Reading a helical surface with a minibinder

An arginine, long and positively charged, stands near one end of a helical stretch of our target, a DUF4398 domain-containing protein from Methylobacter. Facing it is a 67-residue minibinder built from two helices.

Target sequence: MTHEYQPFKPFKALLLLSAVSMLGGCGGHPPIDKISAAEQALNQANLTEGDTYAPLEMRVAQDKLNQAKAAMNNEEYEKAAALADEASVNAELAAVKADSARTTNKLDGLKRSIDSLRHELGMKMQPSQQK

Starting binder sequence: SNLSPREEIKATNEGNQAVADKVKPAFLKAVEEAKAKWDEMSGGEREYIQSKLDSYLAIIEEGKKPN

Predicted complex (target, then binder):
Amino acid sequence: MTHEYQPFKPFKALLLLSAVSMLGGCGGHPPIDKISAAEQALNQANLTEGDTYAPLEMRVAQDKLNQAKAAMNNEEYEKAAALADEASVNAELAAVKADSARTTNKLDGLKRSIDSLRHELGMKMQPSQQK
Amino acid sequence: SNLSPREEIKATNEGNQAVADKVKPAFLKAVEEAKAKWDEMSGGEREYIQSKLDSYLAIIEEGKKPN
């Protein structure tokens, strides 16, 4: 929301240079790339079943992303950037936790399958038997 | 509290690799036992055992990242 920080500006060239300086002096630019990255990280975490295996982290990431967008709408760009970074890292944590939970489930099942095969090898694969 | 999300990510990633390594000794033992009886197996038994061991190895190697 740019108000006309002076009601009328007769020297457009000078005002453009000053306006650019004032915008830079307000601490930067809208963090569009950081918000986009946070959205992508949440989508990736959802695709890896983050809602199932890391529901708390998914919620924290979504809440931080929503807060980042609200801060951006208020032109609080440093706050928006920090909140978007928080959303991204919590979405990444959700994806990593979902991966770990799936890995543990698979490895528990795998360990049981390996042990069952070893039992079969010890019993059913006797030299005198034909299958 | 005590761990930031970035620290939790690091710890979880290190743990994921370690979990895959915990099943490796059991798998290698199954391979040894299959090799010890290999020459006495029929062709069908060899195919069955080889298919199982290949499947288990694929799961072990996949444990780093889902596709």

That arginine is R118, and the target surface we follow runs from about V89 to M125. The binder's first helix lies along this stretch, and its second helix meets the part around L110. All the structures and binding effects here come from computer prediction, not laboratory measurement.

Each step mutates the working design, the best binder so far, and is judged against it. Mutations are always in the binder, and residues numbered 89 or higher always belong to the target.

1. Problem: Do A34R and I59F together hurt binding? Solution: Yes, predicted binding suffers badly. A34, in the first helix, only grazes the target's L121, while I59, in the second, rests against L110. Afterward the complex cannot be modelled reliably, so there are no new contacts to read. Either larger side chain might crowd the interface, but we cannot tell which is responsible. We keep the starting design.

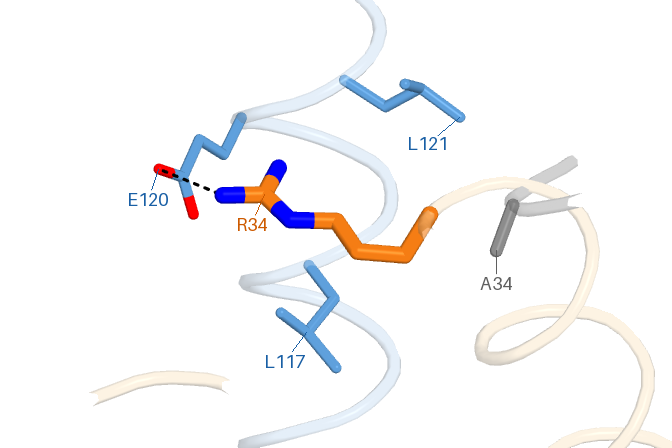
A34R beside the target's L117, E120 and L121, with the old side chain gray, the new one orange and target residues blue. Dashes in these pictures mark polar contacts in a single prediction; a bond that most other predictions lack is treated as absent in the text.

2. Problem: Do K37R and Y48A reduce the binder's affinity? Solution: No, predicted affinity increases. K37, late in the first helix, leans on the target's L121 and M125 and hydrogen-bonds to the L121 backbone. R37 keeps the positive charge and both neighbors, though not the hydrogen bond in this model. In the second helix, Y48A gives up a hydrogen bond to E120, which is evidently dispensable here. The contacts do not explain the gain. Both mutations enter the working design.

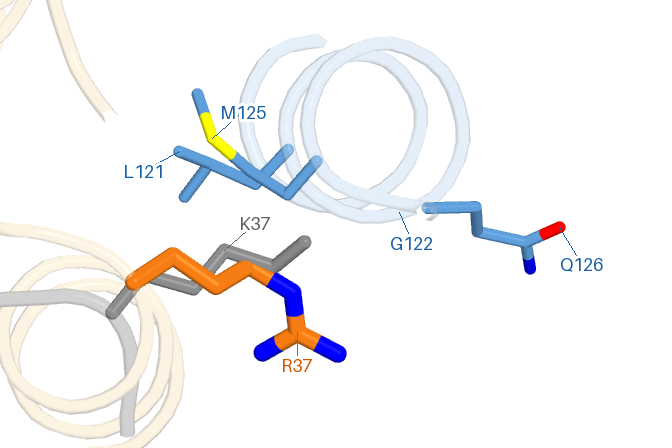
K37R with the target's L121, G122, M125 and Q126.

3. Problem: Could E33M and E62K give the binder a tighter hold? Solution: No, the predicted hold is looser. E33 in the first helix forms a salt bridge with the target's R118, and E62 in the second forms one with K106. Methionine has no charge to offer, and lysine brings the same charge as its would-be partner. Neither new residue keeps a lasting contact, and the binder sits differently. Lost charge pairing is a plausible cause. We keep both glutamates.

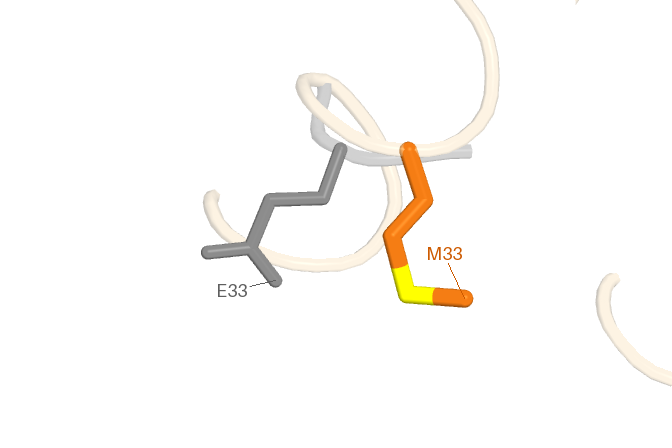
E33M, with the old binder laid onto the new pose and no target residue close enough to draw.

4. Problem: Is binding lower or higher after I9L? Solution: Much lower, by prediction. I9, early in the first helix, nestles against the target's E92, L93 and V96. With leucine, no trustworthy arrangement of the complex emerges. These side chains have the same size and similar hydrophobicity but branch at different carbons, so the spot may be sensitive to shape. I9 stays.

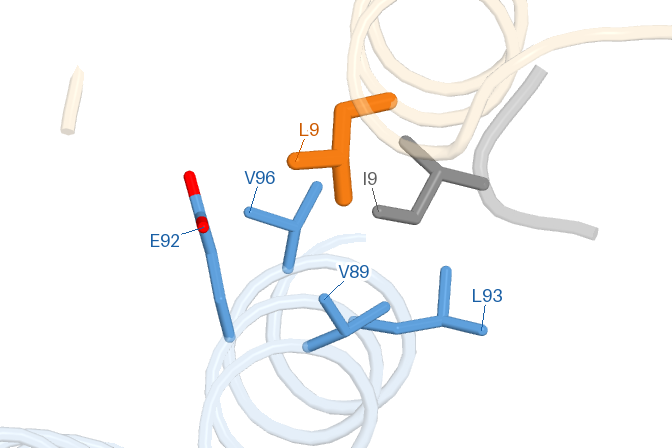
I9L with the target's V89, E92, L93 and V96.

5. Problem: Is the variant with E40D and M41S an improvement or a regression? Solution: A large predicted regression. E40, at the end of the first helix, brushes the target's M125, and M41, in the following loop, brushes L121. The variant has no dependable docked structure. Such faint contacts hardly explain the drop, although aspartate and serine favor helices less than the residues they replace and might unsettle the turn. Neither is kept.

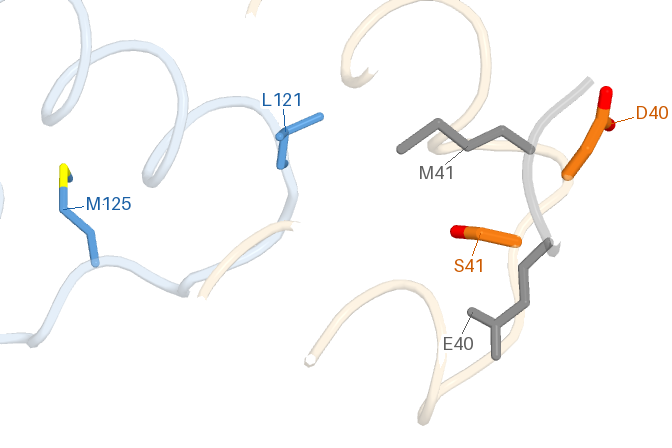
E40D and M41S with the target's L121 and M125.

6. Problem: Do A26K and I60Y hurt binding? Solution: No, computed binding is essentially unchanged. In the first helix, K26 keeps alanine's contact with the target's K111 and adds a salt bridge to D115, but also brings positive charge near R118. In the second, Y60 only skims L107 and L110, whereas I60 sits firmly against L110. The binder also loses its V19–T104, V23–L107 and E62–K106 contacts. Gains and losses may cancel, and the working design stands.

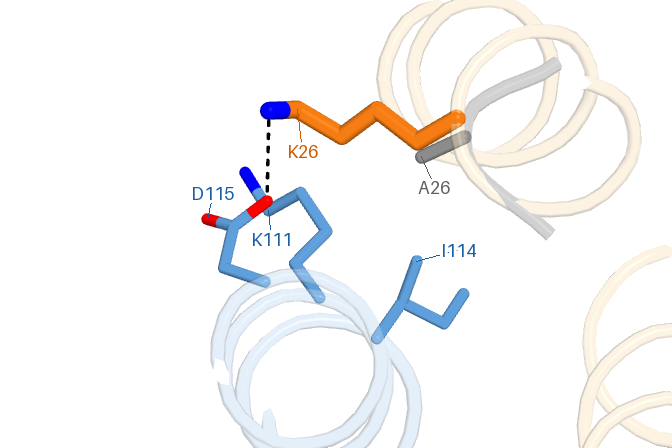
A26K with the target's K111, I114 and D115.

7. Problem: Does E33M alone reduce affinity? Solution: Yes, predicted affinity falls sharply. Glutamate both lies against the target's R118 and pairs with its charge, while methionine makes no persistent contact. The binder's V19 also leaves T104. This step isolates position 33 and suggests that a flexible hydrophobic chain cannot stand in for the salt bridge. Why the double mutant of step 3 fares less badly is unclear. E33 stays.

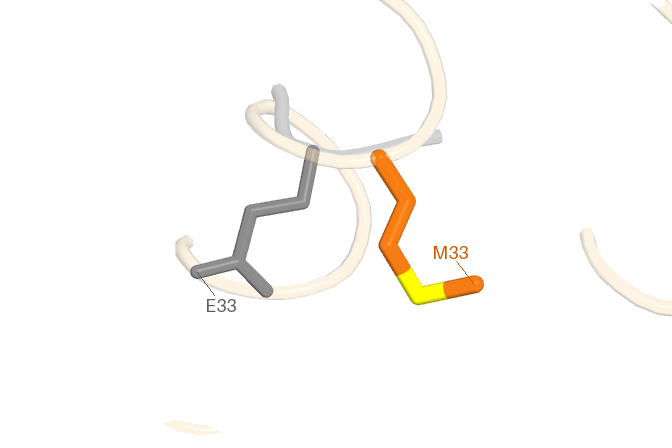
E33M, shown with the old binder superimposed on the new pose, where no target residue is near enough to draw.

8. Problem: Could I9V give a tighter hold? Solution: No, the modelled hold is far looser. Valine still meets the target's E92, L93 and V96, and the only contact lost is between the binder's V19 and T104. That does little to explain the size of the effect. Valine branches like isoleucine but is a carbon shorter, so it may fill the space less well. Alongside step 4, this suggests hydrophobicity alone is not enough. We keep I9.

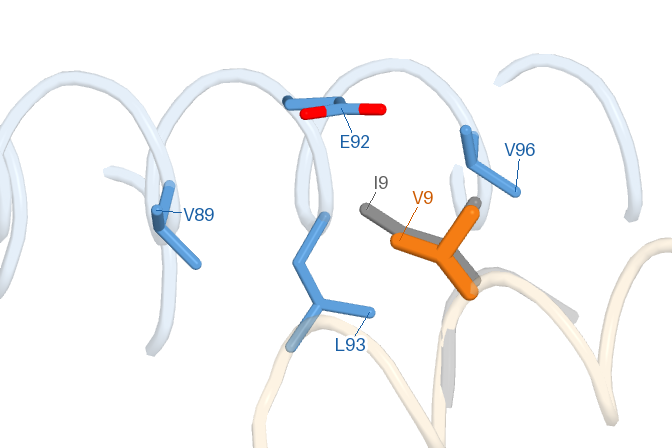
I9V with the target's V89, E92, L93 and V96.

9. Problem: Is binding lower or higher after A26D and N67Q? Solution: Higher, in the prediction. D26 turns a simple contact with the target's K111 into a salt bridge, despite the like charge of nearby D115. At the binder's C-terminal tail, N67 scarcely reaches D99, while the longer Q67 settles against V96 and D99. The binder's R6–E92 salt bridge and V19–T104 contact disappear. Either new interaction could outweigh those losses, and both mutations carry forward.

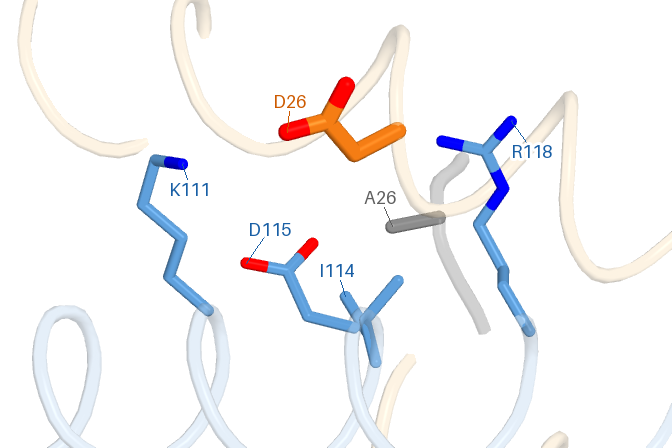
A26D with the target's K111, I114, D115 and R118.

10. Problem: Is the P5L variant an improvement or a regression? Solution: A severe regression in predicted binding. P5, at the start of the first helix, touches the target's V89 and N90, while leucine retains only V89. Elsewhere, the binder's N2 reaches V89 and R6 regains its salt bridge with E92, so the contacts alone do not account for the result. Proline's rigid ring often suits the first turn of a helix and may hold this end in place. P5 stays.

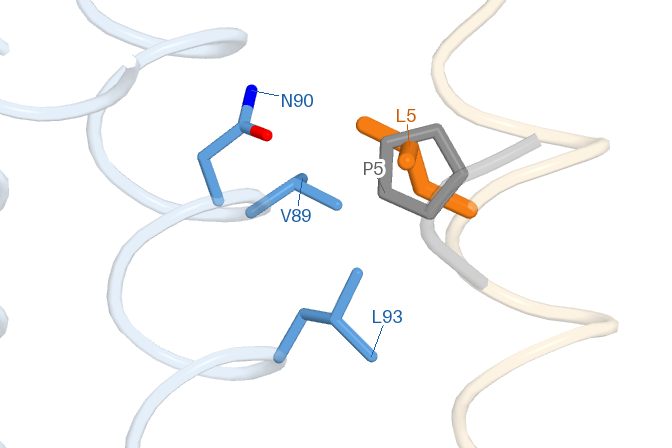
P5L with the target's V89, N90 and L93.

11. Problem: Does N16Q hurt binding? Solution: No, it is predicted to help. N16, in the first helix, touches and hydrogen-bonds to the target's S100. Glutamine carries the same amide one carbon farther out, preserving the bond while resting against T103. The binder's T12 now meets K97, I59 meets L107, and E62 hydrogen-bonds to T103, although E8 loses its salt bridge to K97. The extra reach seems to let both helices seat better on this polar patch. Q16 joins the working design.

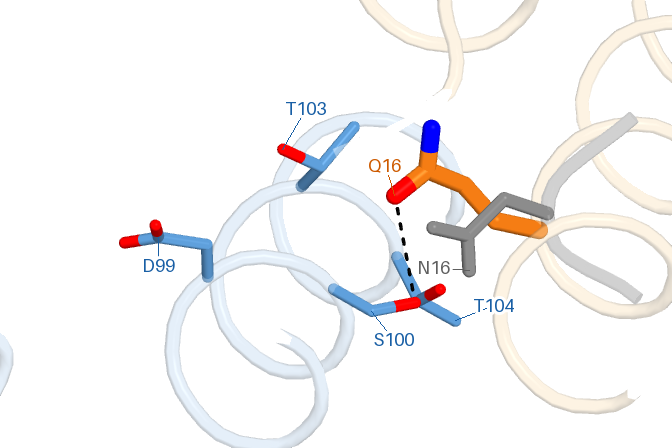
N16Q with the target's D99, S100, T103 and T104.

12. Problem: Do K29Y and E40L reduce affinity? Solution: Yes, computed affinity drops steeply. K29, in the first helix, lies against the target's R118 despite their like charges, and E40 grazes K124. Neither replacement stays in touch with the target, and the binder shifts. It gains F27–L110, W38–L121 and E8–K97 contacts while losing T12–K97, A20–L107 and V23–L110. Removing an apparent repulsion is thus no guarantee of progress, though we cannot assign the loss to either mutation. Both are dropped.

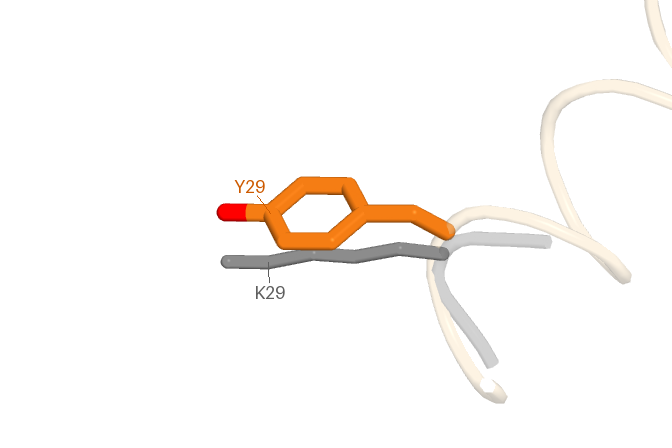
K29Y, with the old binder overlaid on the new pose and no target residue within drawing range.

13. Problem: Could Y56W and Q67Y give a tighter hold? Solution: No, the predicted hold stays similar. In the second helix, W56 covers the target's L110, S113 and I114 as tyrosine does, and extends to L117. Y67 reproduces glutamine's current contacts with V96, D99 and S100, along with its hydrogen bond to T103. The binder's E8 regains K97, while E33 loses L121. Both sites appear to have room for larger side chains without rewarding them. The working design is unchanged.

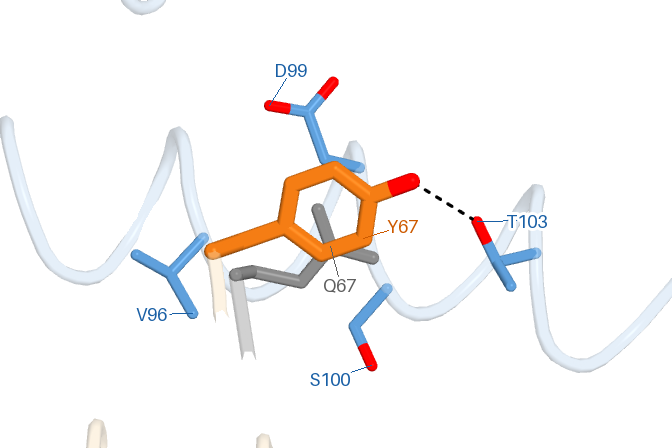
Q67Y with the target's V96, D99, S100 and T103.

14. Problem: Is binding lower or higher after D26A and Q67N? Solution: Far lower, as modelled. These mutations undo step 9, now with Q16 present. By this stage D26 sits near the target's D115 without its earlier salt bridge, whereas Q67 engages V96, D99, S100 and T103. Neither A26 nor N67 holds on to the target. The binder's V23–K111, I59–L107 and E62–T103 contacts also go, though L53 gains L117. The contacts point toward the shortened tail residue, but the pair is not separated. We retain D26 and Q67.

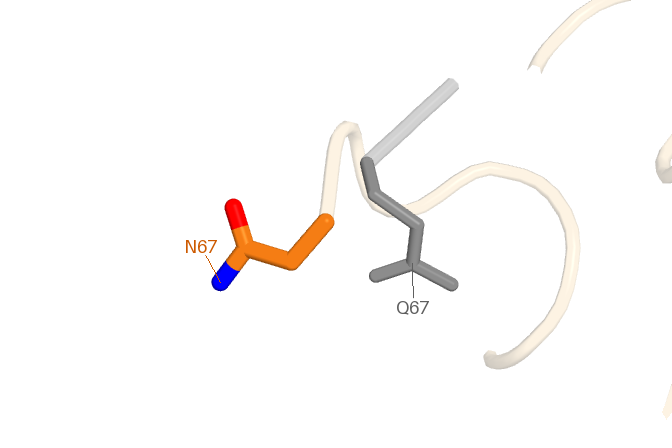
Q67N, with the old binder laid over the new pose and no target residue close enough to appear.

15. Problem: Is the variant with A30Q and E33D an improvement or a regression? Solution: A major predicted regression. A30, in the first helix, fits against the target's R118, while E33 bridges to that arginine and touches L121. Both positions lose their contacts, and the binder adopts another pose. Glutamine may be too bulky beside R118, or aspartate too short to reach it despite having the same charge as glutamate. Neither is adopted.

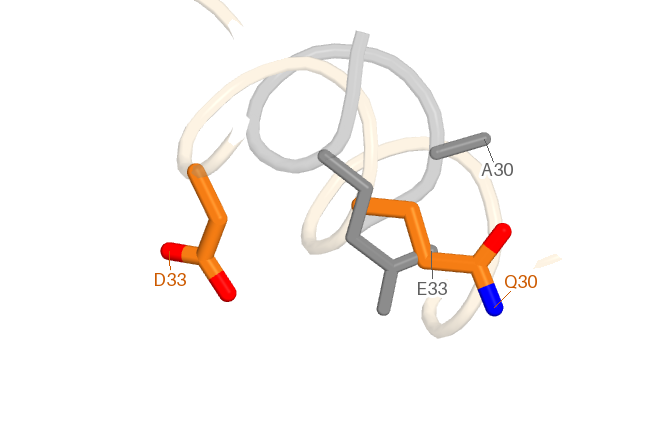
A30Q and E33D, with the old binder placed on the new pose and no target residue near enough to show.

16. Problem: Do I9M and E33D hurt binding? Solution: Yes, predicted binding is much worse. The mutations fall toward opposite ends of the first helix, with I9 against the target's E92, L93 and V96, and E33 against R118 and L121. The variant cannot be placed on the target with any certainty. E33D recurs from step 15, which casts suspicion on it, but position 9 is also sensitive. The working design stands.

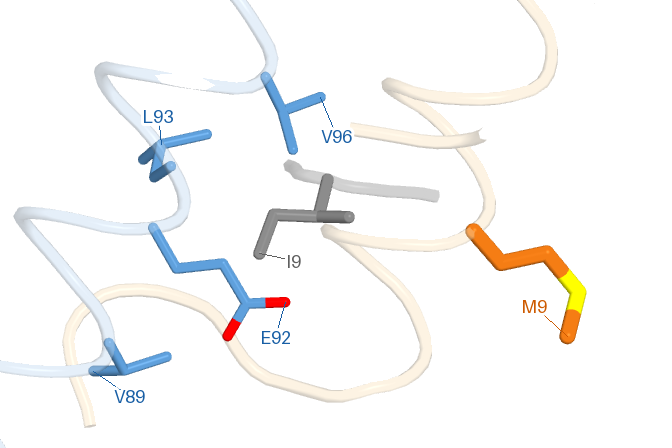
I9M with the target's V89, E92, L93 and V96, the variant laid onto the earlier design's pose.

17. Problem: Do I9M and A34I reduce affinity? Solution: No, predicted affinity seems steady. M9 keeps the target's E92, L93 and V96 and also reaches V89, while I34 makes fuller contact with L121 than alanine does. The binder's E8 regains K97, but its V23–K111 and E33–L121 contacts are lost. Flexible methionine may adapt where leucine and valine cannot, unless I34 is masking a cost. This makes E33D the likelier cause in step 16. Neither mutation is kept.

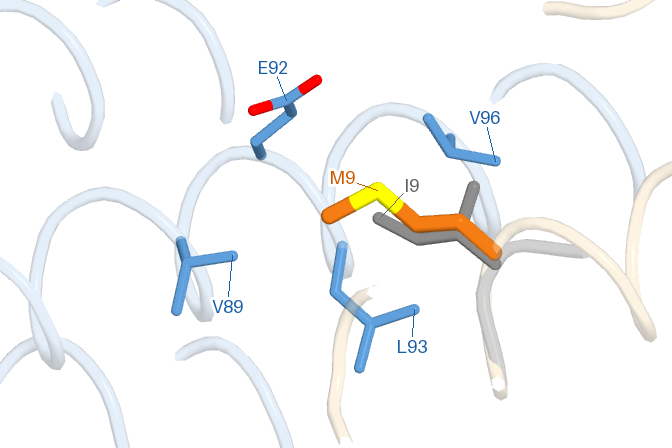
I9M with the target's V89, E92, L93 and V96.

The best design overall is the one from step 11, carrying N16Q, A26D, K37R, Y48A and N67Q. Its predicted binding is far better than the starting binder's, and its interface is modelled with confidence.

Final binder sequence: SNLSPREEIKATNEGQQAVADKVKPDFLKAVEEAKARWDEMSGGEREAIQSKLDSYLAIIEEGKKPQ

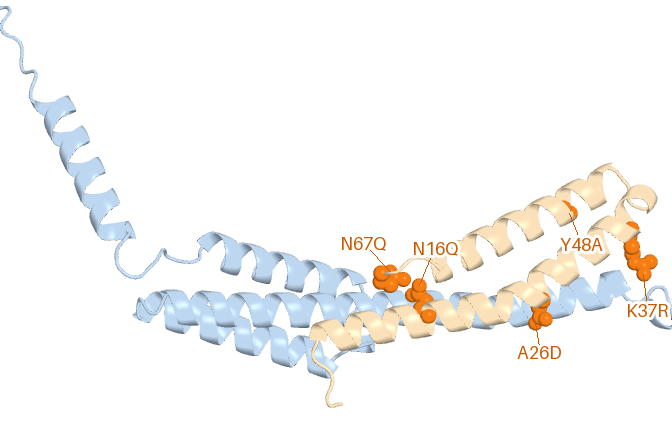
The final complex, with the target pale blue, the binder pale orange and the side chains that differ from the start as orange spheres.

So what does this target want? The predictions favor a binder anchored at both ends of the helical stretch. At the target's V89, L93 and V96, they favor proline at binder position 5 and a well-fitted hydrophobic side chain at 9, preferably isoleucine, with methionine tolerated alongside A34I. At R118, they favor glutamate at 33, with small A30 and long K29 beside it and R37 reaching the backbone of L121.

Between these anchors, the target's S100 and T103 suit polar side chains with enough reach. Glutamine at binder position 16 is the one gain traced to a single mutation. Glutamine at 67 is favored together with D26, and tyrosine there performs on par alongside Y56W. The target's L107, L110 and I114 are covered by the binder's V19, A20, V23, F27, Y56, I59 and I60, while E62 answers the charge of K106.

The predictions argue against leucine at 5, leucine or valine at 9, and methionine at 33. Shortening the side chain at 33 or 67 also looks risky, though each was tried only alongside another mutation. Above all, they favor matching length and shape as closely as charge and hydrophobicity, since a single carbon can change the modelled outcome.